# Varying a nanobody against a bacterial PqqD family protein

The site on this bacterial PqqD family protein poses a mixed chemical problem. A strand offers backbone groups for hydrogen bonding, while beside it nonpolar side chains from strands and helices lie among charged ones. A binder has to cover the greasy surface without leaving polar groups stripped of water and unpaired.

Target sequence: MIHPFTFRVSVAPDVLFQVMGEEAVMLNLKTELYLGLDAMGTRMWLLLTESPSIQLAYDSLLEEYDVEPARLERELNEFIDKLLEQSLIELGPGELSTSGMPR

Starting nanobody (VHH): EVQLLESGGGEVQPGGSLRLSCAASGFTSTDTIDSWYRQAPGKQREWVSVIYNDGSTGYAESVKGRFTISRDNAKNTLYLQMSSLRAEDTAVYYCAKLVYDAHLQTHYWGQGTLVTVKP

Computed backbone of the complex, before any changes:
């Protein structure tokens, strides 16, 4: 699936996350599954969950990795799809971007 | 909707043999590492054997030469052939599947099957 890169990523409720060297481990307390991230997956998770948009995470990853832009776009979308499938994240178009706007 | 189901446990005399099976269902990724673990009463779960996606295998030192891991991809089934069984092999045996997809690793476990080697 192709996600709008103007969206932001938030960590889902009840997910525990710990960096272990260049990799990471997670526990989804709702599904009771342990999950791991390899080195690139850990960087993608950190940038996605700490950036205000997917676009900013993507731009940072392009600077960090020697990878073709179209390939990174596909891999990031596939990664986001799997995170959603495992109930590890939520996507949102606007709560952070609208929090300071007059109504 | 994914499931791992072990079978083939039971009671056996020392020196005997058993074959454990682990039927997998609901998995769509083929980029996997399949393993057997065991847990004796009062002890931590310990690794027993692994088979990698390329078919290469590994064994804990305590079981080398006595246990053989294998996989039938057509049946989605992992096997552990155990021979020359000893009392210290008594444990609940678990199959595990580490599934790689899009940089994410998910570790799935079965419910276990009991192996008892009578003294």
């Amino acid at each position: 699936m192709i996600h709008p890169f103007t969206f932001r990523v938030s960590v889902a409720p009840d997910v525990l996350f710990q960096v272990m060297g260049e990799e990471a481990v997670m526990l989804n307390l709702k599904t009771e599954l342990y999950l791991g991230l390899d080195a690139m997956g850990t960087r993608m998770w950190l940038l996605l969950t700490e950036s205000p948009s997917i676009q900013l995470a993507y731009d940072s990853l392009l600077e960090e990795y020697d990878v073709e832009p179209a390939r990174l776009e596909r891999e990031l979308n596939e990664f986001i799809d799997k995170l959603l499938e495992q109930s590890l994240i939520e996507l949102g178009p606007g709560e952070l971007s609208t929090s300071g706007m007059p109504r | 909707e994914v499931q791992l189901l072990e079978s083939g446990g039971g009671e056996v005399q020392p020196g005997g043999s058993l074959r454990l099976s682990c039927a997998a269902s609901g998995f769509t990724s083929t980029d996997t590492i399949d393993s057997w673990y065991r847990q004796a009463p009062g002890k931590q779960r310990e690794w027993v054997s692994v088979i990698y996606n390329d078919g290469s295998t590994g064994y804990a030192e305590s079981v080398k030469g006595r246990f053989t891991i294998s996989r039938d991809n057509a049946k989605n089934t992992l096997y552990l052939q155990m021979s020359s069984l000893r009392a210290e092999d008594t444990a609940v045996y678990y199959c595990a599947k580490l599934v790689y997809d899009a940089h994410l690793q998910t570790h799935y476990w079965g419910q276990g099957t009991l192996v008892t080697v009578k003294p």

All structures and binding effects described here are computed rather than measured. Numbering runs sequentially along each chain and follows no antibody scheme.

The starting nanobody meets the target through its third complementarity-determining region (CDR3), from Asp101 to Tyr108. Its His103, Gln105 and His107 make backbone-to-backbone hydrogen bonds with target Asp38, Gly36 and Tyr34, respectively, much as neighbouring strands do in a sheet.

## D101P and L104V

Binder Asp101 rests against target Lys82 and forms a salt bridge with it, while binder Leu104 touches target Leu35, Leu37 and Lys82. The bottom line on D101P with L104V is poorer predicted binding than the starting design.

The mutant has no reliable modelled placement. Proline removes a charge and restricts the backbone, and valine shortens a nonpolar side chain, so either could be responsible.

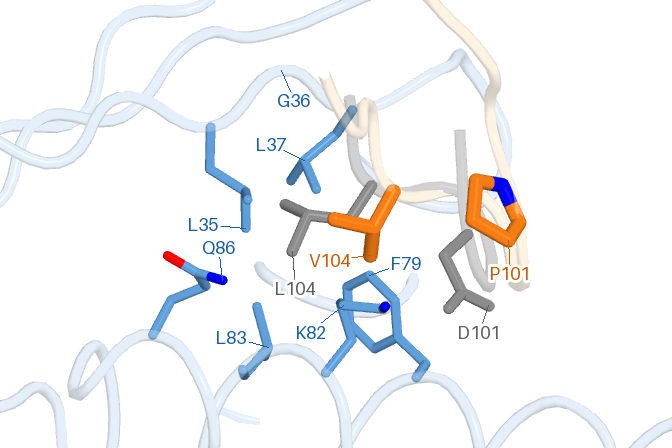
D101P and L104V near target Leu35, Leu37, Phe79 and Lys82, with old side chains in gray, new ones in orange and target residues in blue. Each close-up shows one of several predicted models, with close polar atoms joined by dashes; the discussion ignores those that don't recur across predictions.

## D101T

Threonine replaces Asp101, the binder's partner for target Lys82. Under D101T, interaction with the target is expected to be disfavoured relative to the start.

Its new contacts cannot be assigned with confidence. Threonine is polar but neutral, so the missing salt bridge is a likely cause.

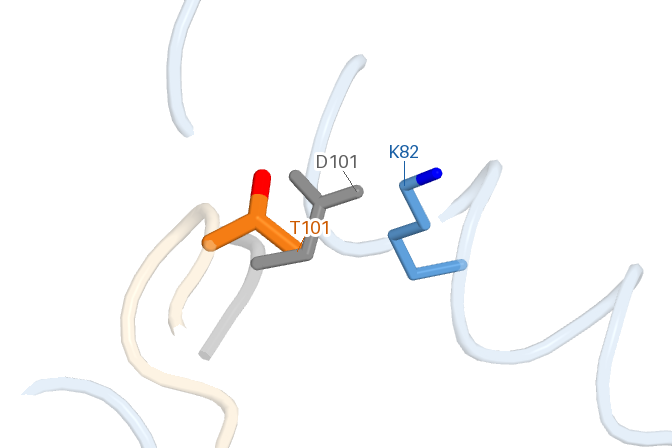
D101T beside target Lys82.

## H103I

Isoleucine replaces binder His103, which hydrogen-bonds to target Asp38 and Glu75 and nestles against Asp38, Met40, Gly41, Met44 and Phe79. Next to the starting design, H103I is predicted to bind worse.

No dependable pose emerges. Isoleucine could suit methionine and phenylalanine neighbours, but it probably cannot stand in for a flat ring that also makes hydrogen bonds.

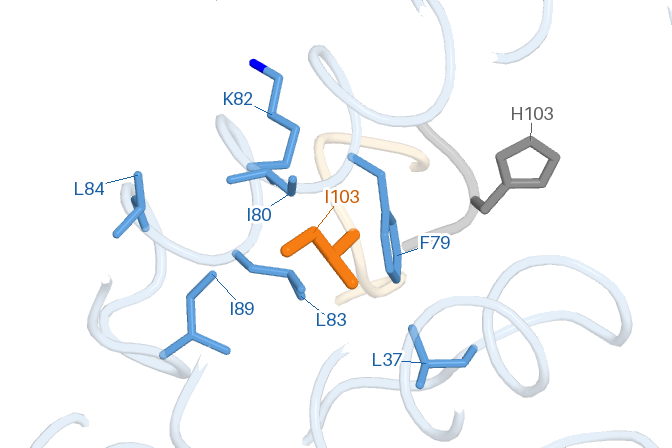
H103I laid onto the earlier design's pose, with target Leu37, Phe79, Lys82 and Leu83.

## A102Y and Y108A

Binder Ala102, touching target Glu78 and Lys82, becomes tyrosine, and binder Tyr108, hydrogen-bonded to target Gln86, becomes alanine. The computed effect is roughly neutral for binding, and the start remains the best design so far.

The pose shifts, with Tyr102 against target Glu78 and Ala108 making no lasting contact. Binder Tyr37, in the framework, now touches target Leu33 and hydrogen-bonds to the backbone of target Tyr34, a residue that binder Trp47 also meets. Binder Thr106 loses target Leu35. These gains and losses may cancel.

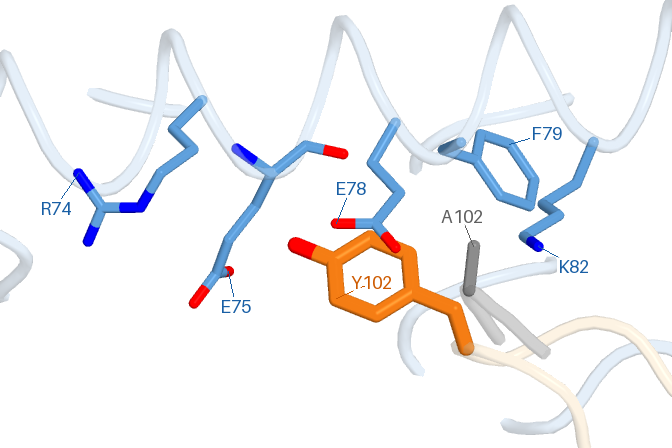
A102Y near target Glu75, Glu78 and Lys82.

## L104F and Y108H

Phenylalanine replaces binder Leu104, which lies on target Leu35, Leu37 and Lys82, and histidine replaces Tyr108, the partner of target Gln86. This mutant's modelled affinity seems lower than that of the start.

Its position on the target is uncertain. A rigid ring may fit badly at 104, or the shorter histidine may miss Gln86, and the pair cannot separate these explanations.

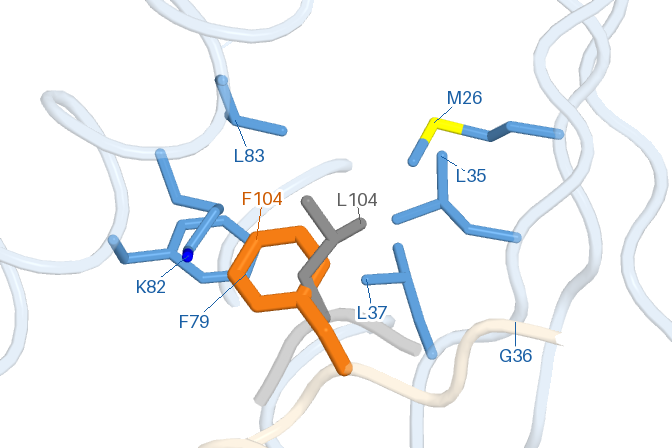
L104F among target Leu35, Leu37, Phe79 and Lys82.

## L104Y in the starting design

Binder Leu104, in contact with target Leu35, Leu37 and Lys82, now becomes tyrosine. For L104Y, the prediction comes down to poorer binding than the start.

There is no trustworthy pose to inspect. Plausibly, a space that fits leucine has trouble accommodating a longer, flatter side chain with a polar tip.

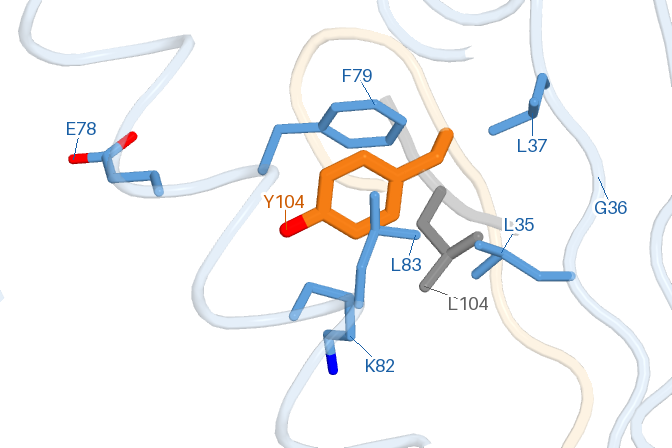
L104Y with target Leu35, Leu37, Phe79 and Lys82.

## H103V

Valine takes the place of binder His103, which bonds to target Asp38 and Glu75 and lies against Met40, Gly41, Met44 and Phe79. With H103V, the modelled interaction is disfavoured compared with the start.

Valine's contacts remain unresolved. Like isoleucine, it branches close to the backbone and has no polar side-chain atoms, so both shape and hydrogen bonding may suffer.

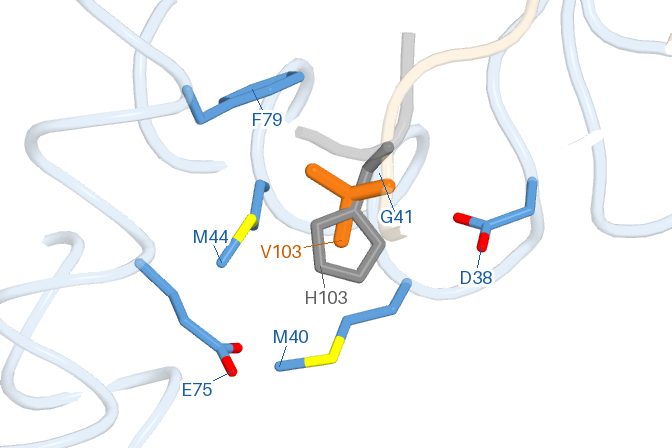
H103V near target Asp38, Met40, Met44, Glu75 and Phe79.

## D101S and Y108H

These mutations alter two polar links, binder Asp101 to target Lys82 and binder Tyr108 to target Gln86. Set beside the starting design, the mutant is expected to bind worse.

It cannot be placed confidently. Serine's lack of charge would fit the D101T result, but Y108H is never tested alone and may contribute.

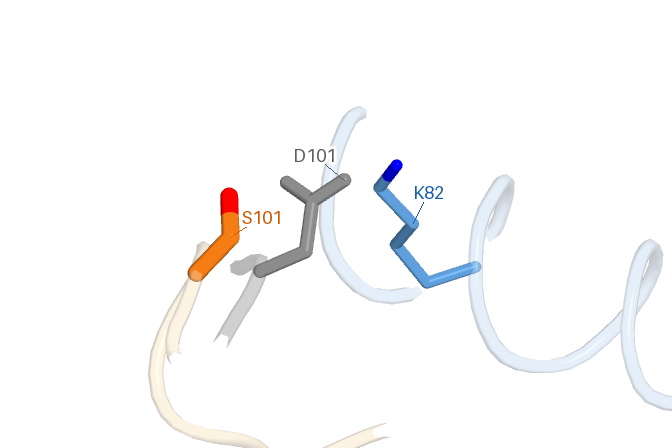
D101S next to target Lys82.

## H107L

Leucine replaces binder His107, whose backbone pairs with that of target Tyr34. The predicted effect is favourable for binding, so H107L is carried forward in the best design so far.

Leu107 keeps the same backbone bond, and its contacts do not explain the gain. A nonpolar side chain may simply be more comfortable near the target's tyrosine.

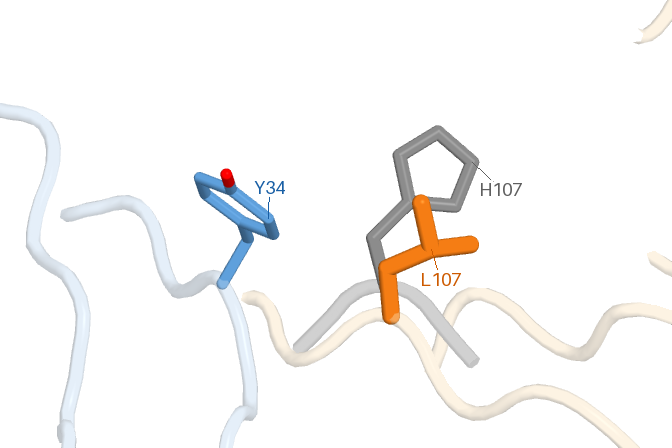
H107L beside target Tyr34.

## H103E

In the Leu107 design, binder His103 still bonds to target Asp38 and touches Met40, Gly41, Met44 and Phe79, though its bond to Glu75 is absent. With glutamate there, computed affinity appears far lower than that of the best design so far.

No convincing pose is found. A negative charge would probably be repelled by target Asp38 and costly to bury among nonpolar neighbours.

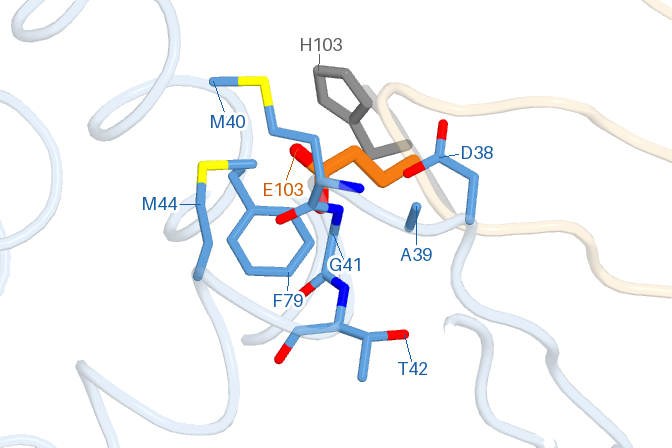
H103E overlaid on the earlier design's pose, with target Asp38, Met40, Met44 and Phe79.

## H103S

Serine puts a small hydroxyl where binder His103 meets target Asp38, Met40, Gly41, Met44 and Phe79. The upshot for H103S is much poorer predicted binding than the Leu107 design.

The mutant's placement is unreliable. Serine can hydrogen-bond but fills little space, which suggests that polarity alone is insufficient here.

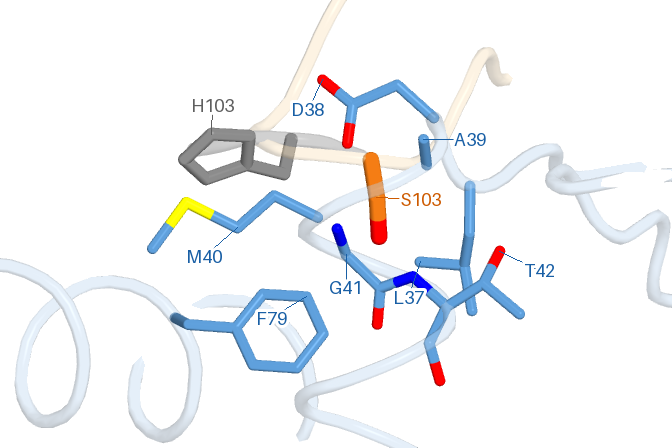
H103S superimposed on the earlier design's pose, near target Asp38, Met40, Gly41 and Phe79.

## T32S and Q105W

Binder Thr32, in CDR1, has no persistent target contact, while binder Gln105 lies over target Gly36 and pairs with its backbone. Under T32S and Q105W together, interaction is predicted to be favoured, and both join H107L in the best design so far.

Ser32 also makes no stable contact, and Trp105 keeps both interactions with Gly36. Glycine has no side chain, so it leaves a flat patch that a broad indole ring could cover well. That makes tryptophan the likelier contributor, although neither mutation is tested alone.

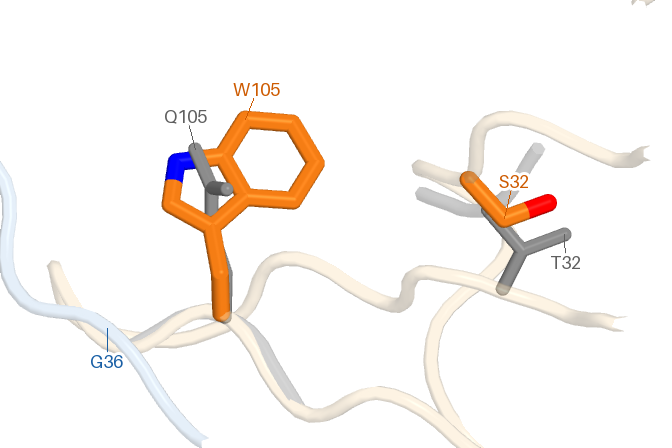
Q105W and T32S, with target Gly36.

## L107T

Threonine replaces binder Leu107, the backbone partner of target Tyr34. Next to the best design so far, L107T is modelled to bind far worse.

Thr107 only grazes target Leu33 and Tyr34, and the backbone bond is gone. Threonine generally suits strands, so the loss hints that this end of the pairing needs a larger or less polar side chain.

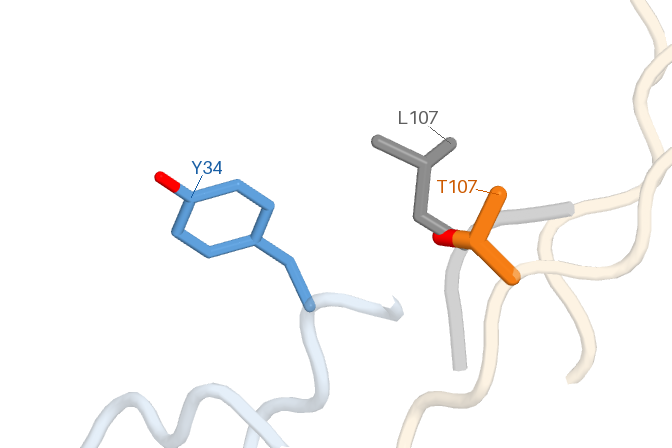
L107T next to target Tyr34.

## D101E and H103G

Glutamate lengthens binder Asp101, which is salt-bridged to target Lys82. Glycine removes the binder's His103 ring from among target Asp38, Met40, Gly41, Met44 and Phe79. Relative to the best design so far, the computed effect is strongly unfavourable for binding.

Neither new residue can be located reliably. Other mutations at 103 make glycine the natural suspect, but whether glutamate is tolerated at 101 stays unknown.

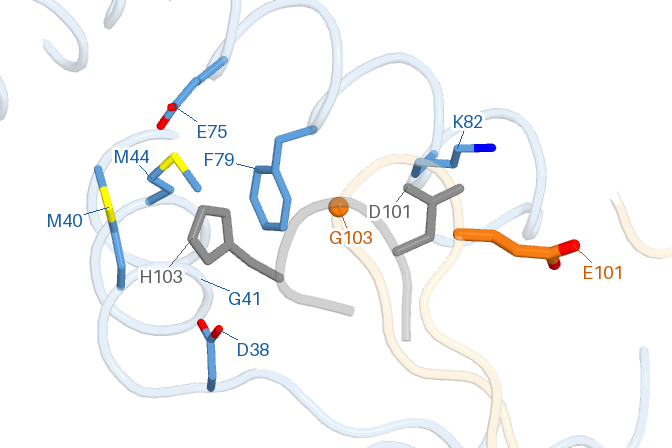
D101E and H103G laid onto the earlier design's pose, with target Asp38, Met44, Phe79 and Lys82.

## W105L

Binder Trp105, which covers target Gly36 and bonds to its backbone, becomes leucine. Predicted affinity is far lower than for the best design so far.

Leu105 retains both interactions, so the contacts alone do not account for the drop. Since Ser32 is unchanged, the side chain at 105 matters in its own right, perhaps because a flat ring covers glycine better than a branched chain does.

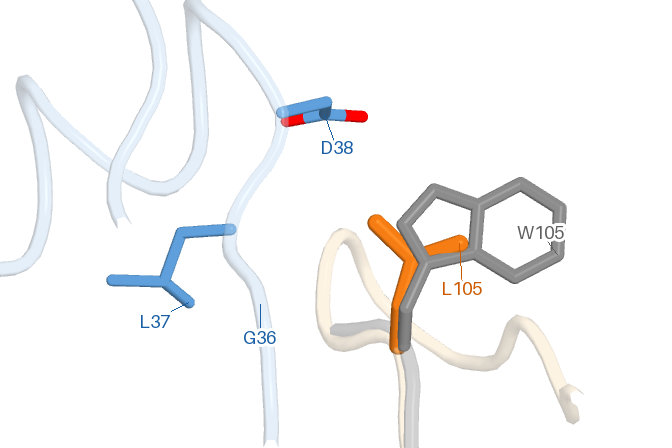
W105L near target Gly36, Leu37 and Asp38.

## L104D

Aspartate replaces binder Leu104, which at this stage touches target Leu88 as well as Leu35, Leu37 and Lys82. The bottom line on L104D is much poorer expected binding than the best design so far.

The nanobody adopts a different pose, in which Asp104 has no lasting target contact. Burying a carboxylate among leucines probably costs more than any attraction to Lys82 repays.

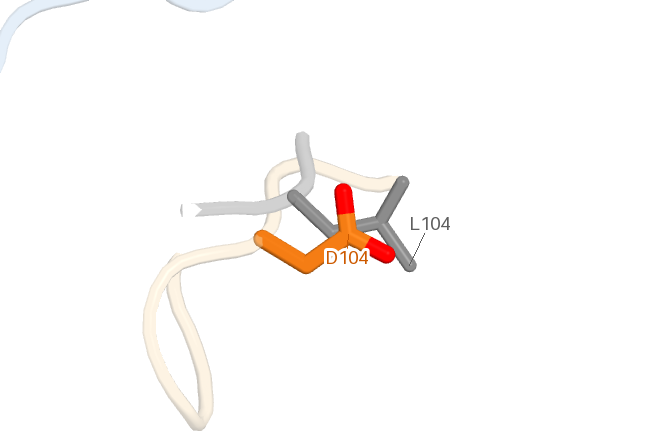
L104D with the old binder laid onto the new pose, where no target residue is close enough to be drawn.

## L104Y alongside Ser32, Trp105 and Leu107

Tyrosine again replaces binder Leu104, this time where it contacts target Leu35, Leu37, Lys82 and Leu88. Under L104Y, the computed interaction is strongly disfavoured relative to the best design so far.

Tyr104 keeps target Leu35 and Lys82 but trades Leu37 and Leu88 for Phe79. Binder His103 gains a hydrogen bond to target Glu75, and binder Trp105 reaches target Val25 and Tyr34. However, binder Tyr100 loses a hydrogen bond to target Asp38, and binder Asp101 loses both its packing and its salt bridge with Lys82. The bulky ring seems to rearrange the loop at a cost that the added contacts cannot cover.

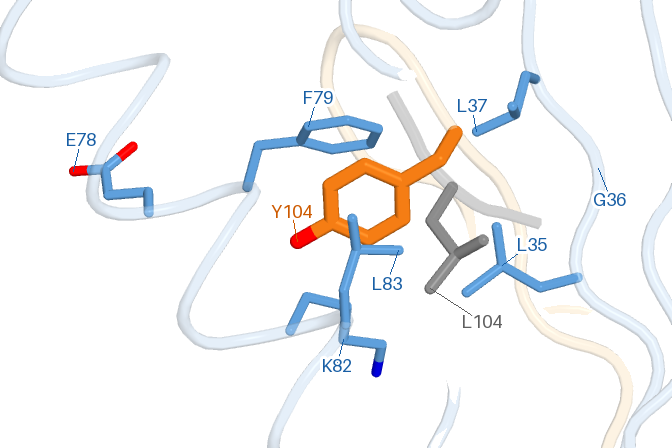
L104Y among target Leu35, Leu37, Phe79 and Lys82.

## What this target wants from a binder

The best design overall carries T32S, Q105W and H107L. It is predicted to bind far better than the start, with moderate confidence in the modelled interface.

Final sequence: EVQLLESGGGEVQPGGSLRLSCAASGFTSTDSIDSWYRQAPGKQREWVSVIYNDGSTGYAESVKGRFTISRDNAKNTLYLQMSSLRAEDTAVYYCAKLVYDAHLWTLYWGQGTLVTVKP

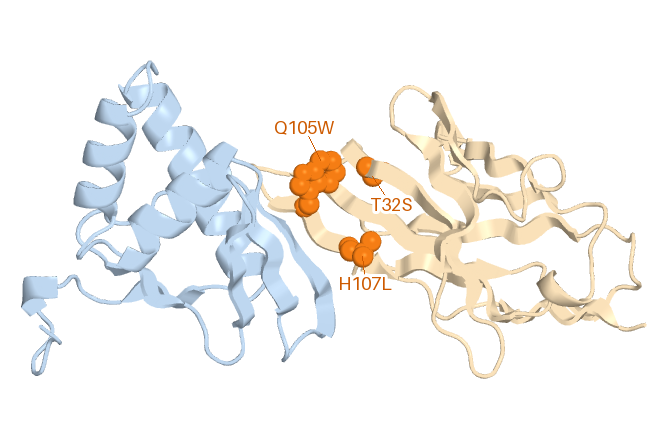
The whole final complex, with the target in pale blue, the binder in pale orange and the side chains that differ from the start as orange spheres.

The predictions favour a CDR3 whose positions 103, 105 and 107 pair with the backbone of target Asp38, Gly36 and Tyr34. At 103 they prefer histidine, which combines ring packing with hydrogen bonding, over the branched, small and acidic alternatives tried. At 105 they favour a broad aromatic ring, and at 107 leucine over histidine or threonine.

They also favour leucine at binder position 104, against target Leu35, Leu37 and Leu88, and aspartate at 101, facing target Lys82. Around this core, binder Tyr100, Thr106 and Tyr108 meet target Asp38, Leu35 and Gln86, respectively. Positions 102 and 108 may allow some freedom, though the evidence is one double mutant with a shifted pose.

The changes to avoid, by these predictions, are removing the charge at 101, replacing His103, putting an acidic or aromatic side chain at 104, and shrinking Trp105 to leucine or Leu107 to threonine.